# Reshaping a Nanobody Against a Bacterial DUF2132 Protein

The surface covered by this nanobody (VHH) was largely helical. It joined two stretches of the target, a bacterial DUF2132 domain-containing protein: one presenting aspartates and tyrosines, the other rich in glutamines and arginines.

Target sequence: MTSQEQPRNPLHGLTLERIVTDLVDYYGWRELGRRVPVRCFNLDPSISSSLKFLRKTPWAREQVEQLYVQTRRADEREQQRRAKRAESSED

Starting nanobody: QVKLQESGGGLVQPGESLTLSCAVSVRLSGGAVAGWYRQAPGKQREMVASIRSNIGTYYLDSVKGRFTVSRDNTKNTVKLQMNSLKPEDTAIYYCNAVIREDGETYEYWGQGTQVTVSS

Here is the predicted structure of the unmutated complex.
């Protein structure tokens, strides 16, 4: 199965642990807690405690998953802009 | 201070694969962007692929589906898996990292590694 099925499910093949780990690496706990204001990100946060909370809390998990998709899309647009700027700078 | 060292370039036949590796002398934070650029003789340098954390990736349209960028923070390496290589992929490939600290942006480049795909 290839990743070319992206339009139907942008989270295909990703575990919740991978999603949370990547978001924490990308944002840090403080910014993550600002963007998804749940207790597990703001009070003594850890990957383990966050996973326990999110697995039991579908509305919070949905927000985390939406943030992941939004973050990937926004970063792709930023890198497209960098790619165009790099071409111009090398003239 | 920060050093980037590419390896894995060489001469290959069309359709073959190469893996480029970039050793980074410091640990890259999650906010850092690492990536690969290439420049063929007489052409402009172009971004081939970039990655911020394991969440944000970008690929040049002509390499999508053939190239994969990845980052291993435990080994401080950035890799570019290049499959189904074509003569138009012939270029010097440069590793690049962009790091933000205290409101400042620092950009670092490797010295490049040659990839040649026979025509």
């Amino acid at each position: 199965m290839t990743s070319q099925e992206q339009p139907r499910n942008p989270l295909h093949g990703l575990t919740l642990e991978r999603i949370v780990t990547d978001l924490v690496d990308y944002y840090g706990w403080r910014e993550l807690g600002r963007r998804v204001p749940v207790r597990c990100f703001n009070l003594d946060p850890s990957i383990s405690s966050s996973l326990k909370f999110l697995r039991k809390t579908p509305w919070a998990r949905e927000q985390v998953e939406q943030l992941y998709v939004q973050t990937r899309r926004a970063d792709e647009r930023e890198q497209q802009r960098r790619a165009k700027r790099a071409e111009s700078s090398e003239d | 201070q920060v050093k980037l060292q590419e390896s894995g370039g060489g001469l290959v036949q069309p359709g073959e694969s190469l893996t480029l590796s970039c050793a980074v002398s410091v640990r890259l934070s999650g906010g850092a962007v690492a990536g690969w650029y290439r420049q063929a003789p007489g052409k402009q340098r172009e971004m081939v692929a970039s990655i911020r954390s394991n969440i944000g990736t970008y690929y040049l349209d002509s390499v999508k589906g053939r190239f994969t960028v990845s980052r291993d923070n435990t080994k401080n390496t950035v890799k570019l898996q290049m499959n189904s290589l074509k003569p138009e992929d012939t270029a010097i490939y440069y590793c690049n990292a962009v790091i933000r600290e205290d409101g400042e942006t620092y950009e670092y480049w490797g010295q490049g590694t040659q990839v040649t795909v026979s025509s």

All structures and binding effects described here came from computation rather than measurement. Numbering runs sequentially along each chain, without an antibody scheme, and residues belong to the binder unless assigned to the target. Each round modified the incumbent, the best design so far.

## 1. Positions 30 and 33

The first round put tyrosine in place of Gly30 and leucine in place of Val33, both in CDR1. Gly30 had grazed target Asp25, and Val33 target Gln79 and Arg82. Our model suggested that recognition of the target was essentially unaffected, so the starting design stayed.

Tyr30 rested against target Asp25 and Gly28, and Leu33 against target Gln79. Target Arg82 gained contact with Val98 but lost its hydrogen bond to Tyr37, so gains and losses may have cancelled.

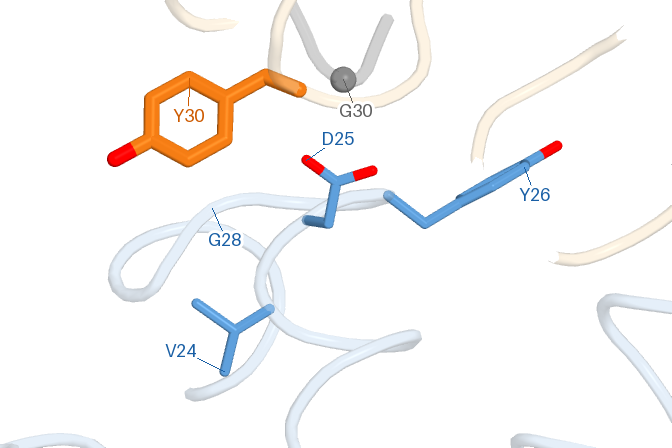
Tyrosine in place of Gly30 near target Asp25 and Gly28, with the old side chain gray, the new orange and target residues blue. Dashes in these pictures mark polar contacts in a single prediction; the text goes by what most predictions agree on, which may be fewer bonds.

## 2. Positions 53 and 57

CDR2 received proline in place of Ser53 and isoleucine in place of Thr57. Ser53 had hydrogen-bonded to target Asp25 and touched target Tyr26, while Thr57 skimmed target Asp75 and Glu76. As modeled, the pair appeared to impair binding. No reliable placement emerged, but losing the serine hydroxyl was a plausible cost.

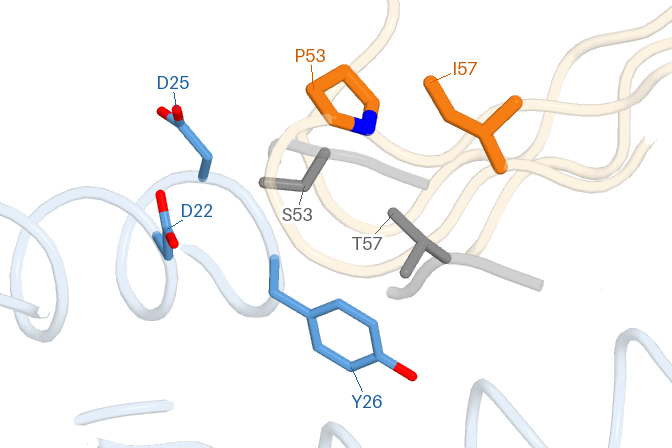
Proline in place of Ser53 and isoleucine in place of Thr57, with target Asp22, Asp25 and Tyr26.

## 3. Positions 57 and 58

Next came tyrosine in place of the peripheral Thr57 and isoleucine in place of Tyr58, which had lain against target Gln79, Gln80 and Ala83. Predicted affinity seemed about the same as that of the incumbent, which was retained.

Ile58 met target Glu76, Gln79 and Gln80, while Tyr57 hardly engaged. Target Arg82 lost contact with Met47 but formed a salt bridge with Glu107, perhaps an even exchange.

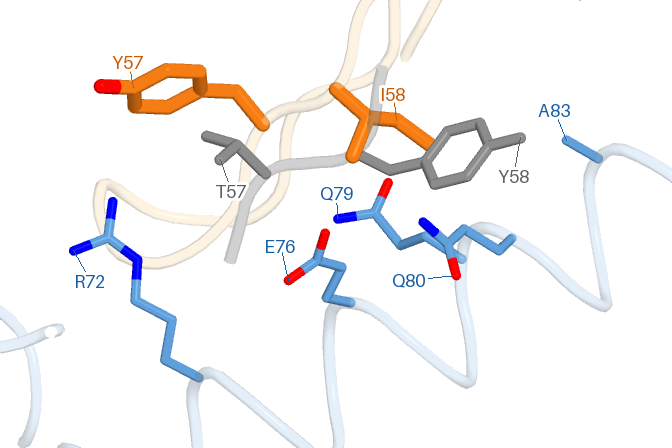
Tyrosine in place of Thr57 and isoleucine in place of Tyr58, with target Glu76, Gln79 and Gln80.

## 4. Positions 52 and 53

This round tried asparagine in place of Arg52 and aspartate in place of Ser53. Arg52 had formed salt bridges with target Asp75 and Glu78, and Ser53 a hydrogen bond with target Asp25. The affinity prediction was a decline from the incumbent. The geometry was uncertain, but removing a positive charge and adding a negative one probably suited this acidic patch poorly.

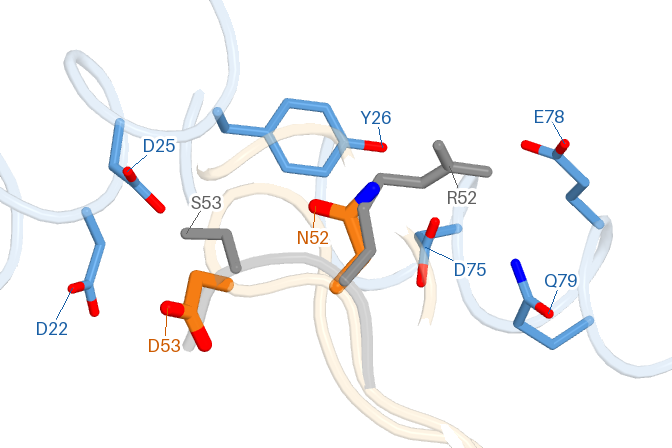
Asparagine in place of Arg52 and aspartate in place of Ser53, overlaid on the earlier pose with target Asp25, Asp75 and Glu78.

## 5. Positions 31 and 50

Leucine went in place of Gly31, which had no steady contact, and asparagine in place of Ser50, a CDR2 hydrogen-bond partner of target Gln79. With both present, computed binding fell. No dependable structure was available to explain why.

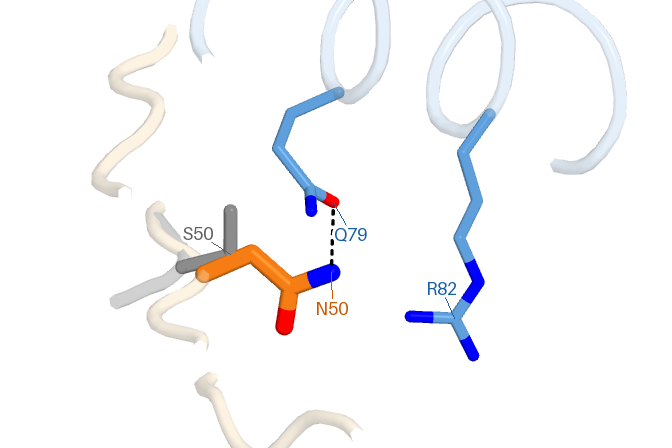
Asparagine in place of Ser50, with target Gln79 and Arg82.

## 6. Positions 30 and 57

Tyrosine in place of Gly30 was now paired with isoleucine in place of Thr57. Both original residues had only brushed the target. Our model suggested enhanced recognition, and this variant became the incumbent.

Tyr30 covered target Val24, Asp25 and Gly28, while Ile57 grazed target Asp75. Gly31 gained backbone-to-backbone hydrogen bonds with target Asp25 and Tyr26, and framework Gln44 bonded to the backbone of target Glu87, although Ser53 lost its bond to target Asp25. Closer seating of CDR1 may have helped, but tyrosine had brought no net gain in round 1, so credit belonged to the pair.

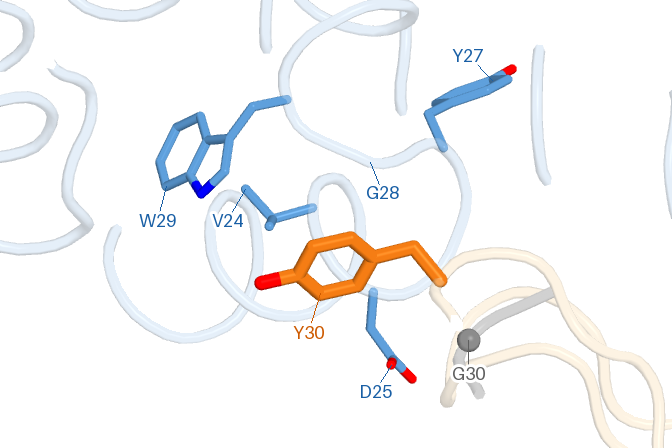
Tyrosine in place of Gly30, with target Val24, Asp25 and Gly28.

## 7. Positions 31 and 53

The new incumbent received tyrosine in place of Gly31 and lysine in place of Ser53. Both old residues had contacted target Asp25 and Tyr26, with Ser53 also bonding to the backbone of target Asp22. The modeled substitutions appeared to impair binding severely. The variant could not be positioned with confidence, and crowding was one possible cause.

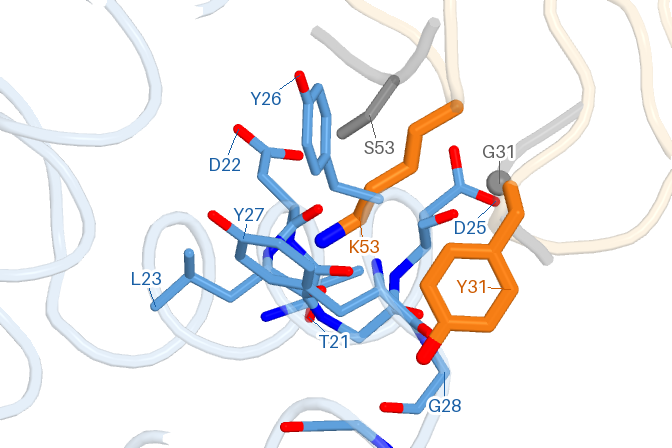
Tyrosine in place of Gly31 and lysine in place of Ser53, overlaid on the earlier pose with target Asp22, Asp25 and Tyr26.

## 8. Positions 50 and 52

Glycine went in place of Ser50, which had bonded to target Gln79, and leucine in place of Arg52, which had leaned on target Tyr26. Predicted affinity seemed far lower than the incumbent's. The new contacts were unresolved, though stripping polar groups from a polar interface may have been costly.

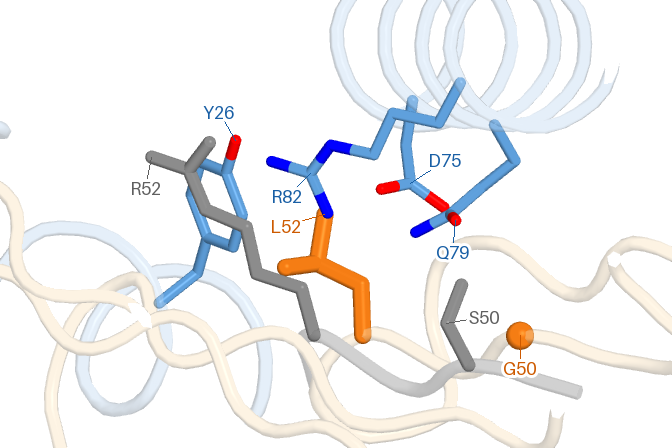
Glycine in place of Ser50 and leucine in place of Arg52, with target Tyr26, Asp75 and Gln79.

## 9. Positions 50 and 56

This round put aspartate in place of Ser50, the partner of target Gln79, and alanine in place of Gly56, which had skimmed target Asp75. The computed verdict was a steep decline in affinity, with no trustworthy arrangement of the complex. Charge repulsion or reduced CDR2 flexibility could have contributed.

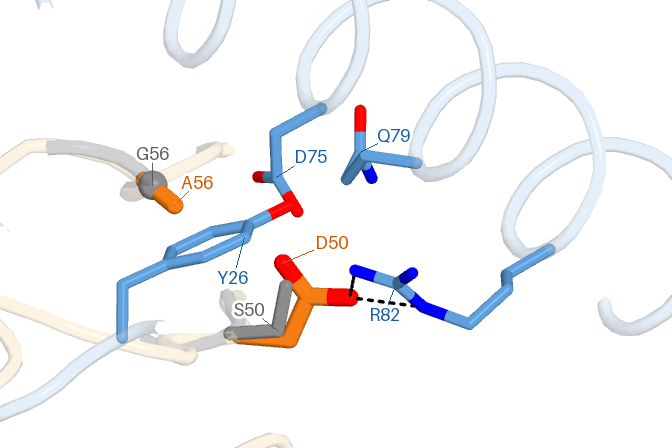
Aspartate in place of Ser50 and alanine in place of Gly56, with target Asp75 and Gln79.

## 10. Positions 31 and 55

Valine in place of the backbone-bonded Gly31 accompanied methionine in place of Ile55. This CDR2 isoleucine had nestled among target Asp22, Leu23, Tyr26, Tyr68, Thr71 and Arg72. With both substitutions present, predicted binding fell sharply. The structure remained uncertain, but branched valine may have obstructed the close approach that glycine allowed.

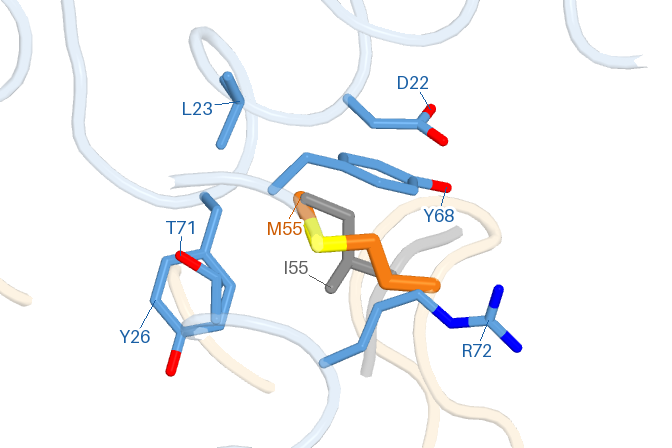
Methionine in place of Ile55, with target Leu23, Tyr26 and Tyr68.

## 11. Positions 30 and 53

Glycine returned in place of Tyr30, which had covered target Val24, Asp25 and Gly28, alongside leucine in place of Ser53, which had bonded to target Asp22. Our model suggested greatly hindered recognition. It offered no convincing pose, although losing both an aromatic surface and a hydroxyl was a plausible explanation.

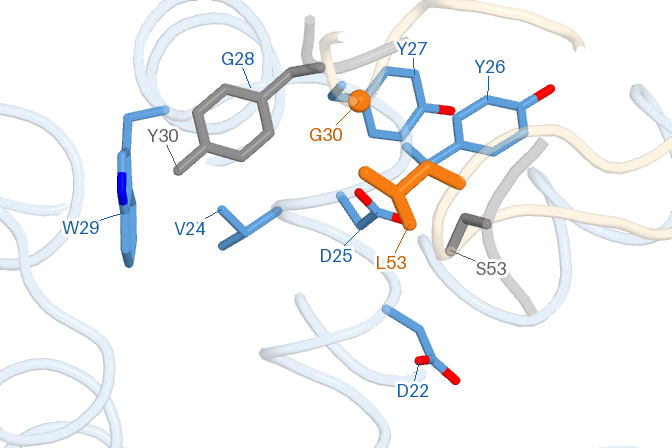
Glycine in place of Tyr30 and leucine in place of Ser53, overlaid on the earlier pose with target Asp22, Asp25 and Gly28.

## 12. Positions 33 and 99

Leucine went in place of both Val33, which had grazed target Gln79 and Arg82, and Ile99, a CDR3 residue without steady contact. As modeled, the pair appeared to enhance binding, and both were carried forward.

Leu33 packed against target Gln79 and Arg82, while Leu99 remained unengaged. Met47 reached target Gln79 as Ser50 lost its bond there, and Glu107 gained a salt bridge to target Arg82. The longer reach of Leu33 may have helped, though its neutral showing in round 1 suggested that context mattered.

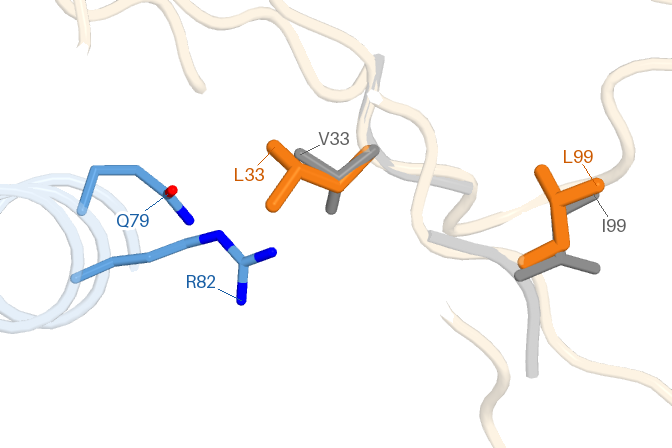
Leucine in place of both Val33 and Ile99, with target Gln79 and Arg82.

## 13. Positions 30 and 31

CDR1 received glycine in place of Tyr30, then lying against target Asp25, Tyr27 and Gly28, and serine in place of the backbone-bonded Gly31. Computed affinity seemed lower than the incumbent's.

Both new residues merely brushed target Asp25 and Tyr26. Arg52 also lost a hydrogen bond to target Tyr26, and Met47 its contact with target Gln79, suggesting that the loosening spread beyond CDR1.

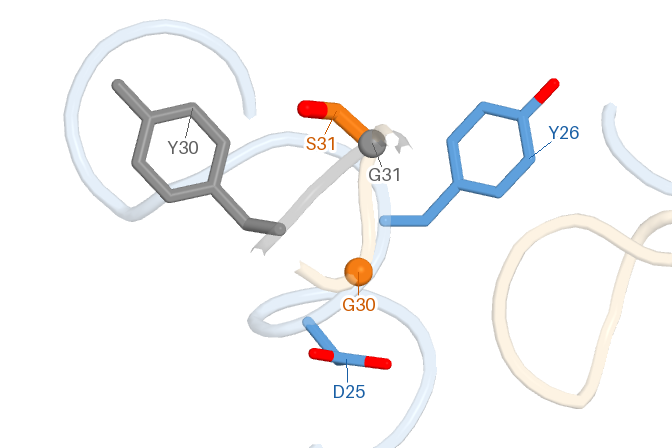
Glycine in place of Tyr30 and serine in place of Gly31 near target Asp25 and Tyr26, with the old binder overlaid on the new pose.

## 14. Positions 53 and 107

Tyrosine went in place of Ser53, still bonded to target Asp22, and aspartate in place of Glu107, the CDR3 partner of target Arg82. The affinity prediction was a large decline from the incumbent. Without a credible structure, crowding by the ring and the acid's shorter reach both remained possible causes.

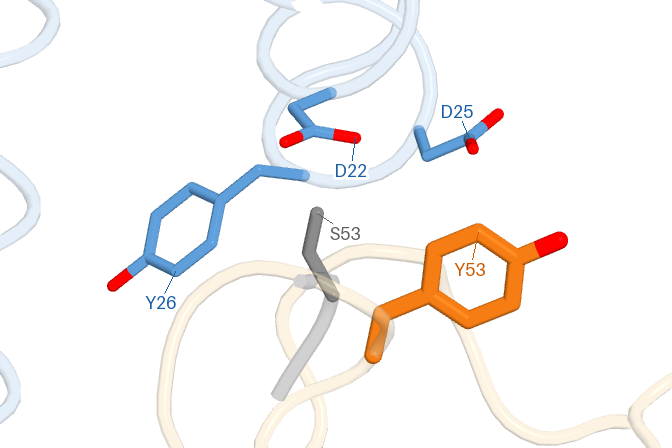
Tyrosine in place of Ser53, with target Asp22, Asp25 and Tyr26.

## 15. Positions 28 and 104

This round introduced isoleucine in place of Leu28 in CDR1 and glycine in place of Glu104 in CDR3. Neither had steadily touched the target. With these present, predicted binding rose, and the variant became the incumbent. The new residues were equally unengaged, so contacts did not explain the gain.

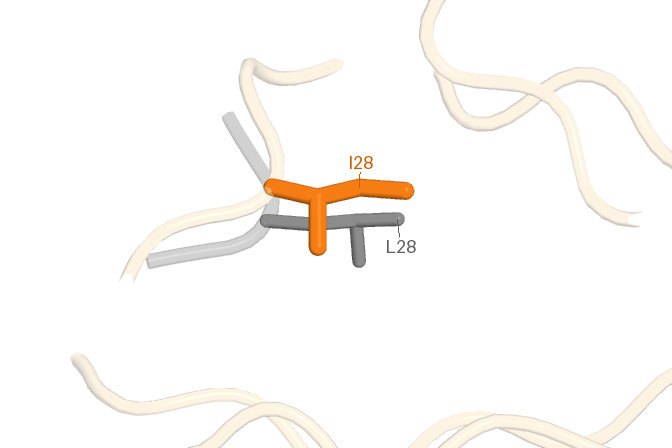
Isoleucine in place of Leu28, with no target residue near enough to draw.

## 16. Positions 31 and 55

Aspartate went in place of Gly31, still bonded to target Asp25 and Tyr26, and methionine in place of Ile55, which bridged both target stretches. Our model suggested severely hindered recognition.

Met55 kept the isoleucine's partners, whereas Asp31 lost the backbone bonds and only grazed target Tyr26. Ser53 also lost its bond to target Asp22, and new bonds from Ser50 and Gly56 to target Gln79 apparently failed to compensate. This pointed toward Asp31, although neither substitution was tested alone.

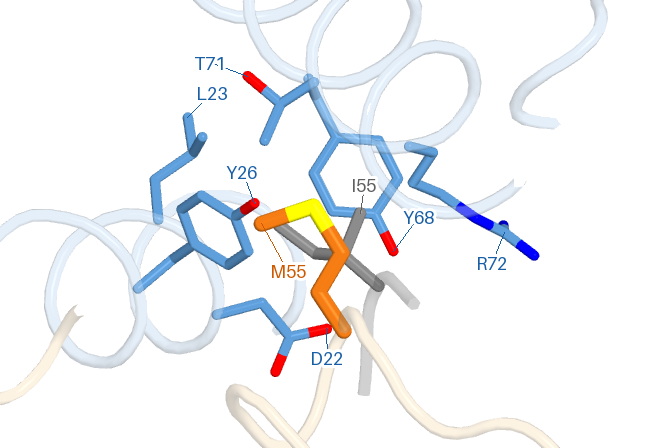
Methionine in place of Ile55, with target Tyr26, Tyr68 and Arg72.

## What the predictions favored

The best design came from round 15 and was predicted to bind far better than the start. It carried Ile28, Tyr30, Leu33, Ile57, Leu99 and Gly104.

Final nanobody: QVKLQESGGGLVQPGESLTLSCAVSVRISYGALAGWYRQAPGKQREMVASIRSNIGIYYLDSVKGRFTVSRDNTKNTVKLQMNSLKPEDTAIYYCNAVLREDGGTYEYWGQGTQVTVSS

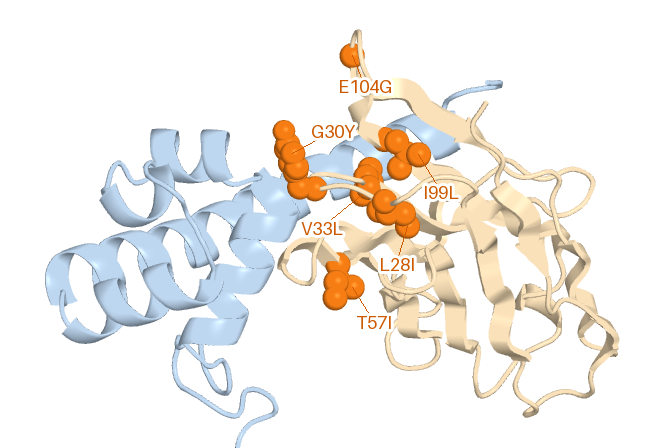
The final complex, with the target pale blue, the binder pale orange and side chains differing from the start as orange spheres.

Around target Asp25 and Tyr26, the predictions favored aromatic Tyr30, backbone-bonding Gly31 and small, polar Ser53. Hydrophobic Ile55 spanned both target stretches, while positive Arg52 and framework Arg71 paired with target Asp75 and Asp25, respectively. Along target Gln79 to Ala83, the favored design used Leu33, Met47 and Tyr58 for packing, and met target Arg82 with the hydrogen-bonding Tyr37 and acidic Glu107.

The predictions disfavored every variant that replaced Gly31, Ser50, Arg52, Ser53 or Ile55, although paired substitutions left individual blame uncertain. On that evidence, this target favored keeping positions 31, 50 and 53 small, avoiding added negative charge beside its acidic patches, and seeking extra packing at positions 30 and 33.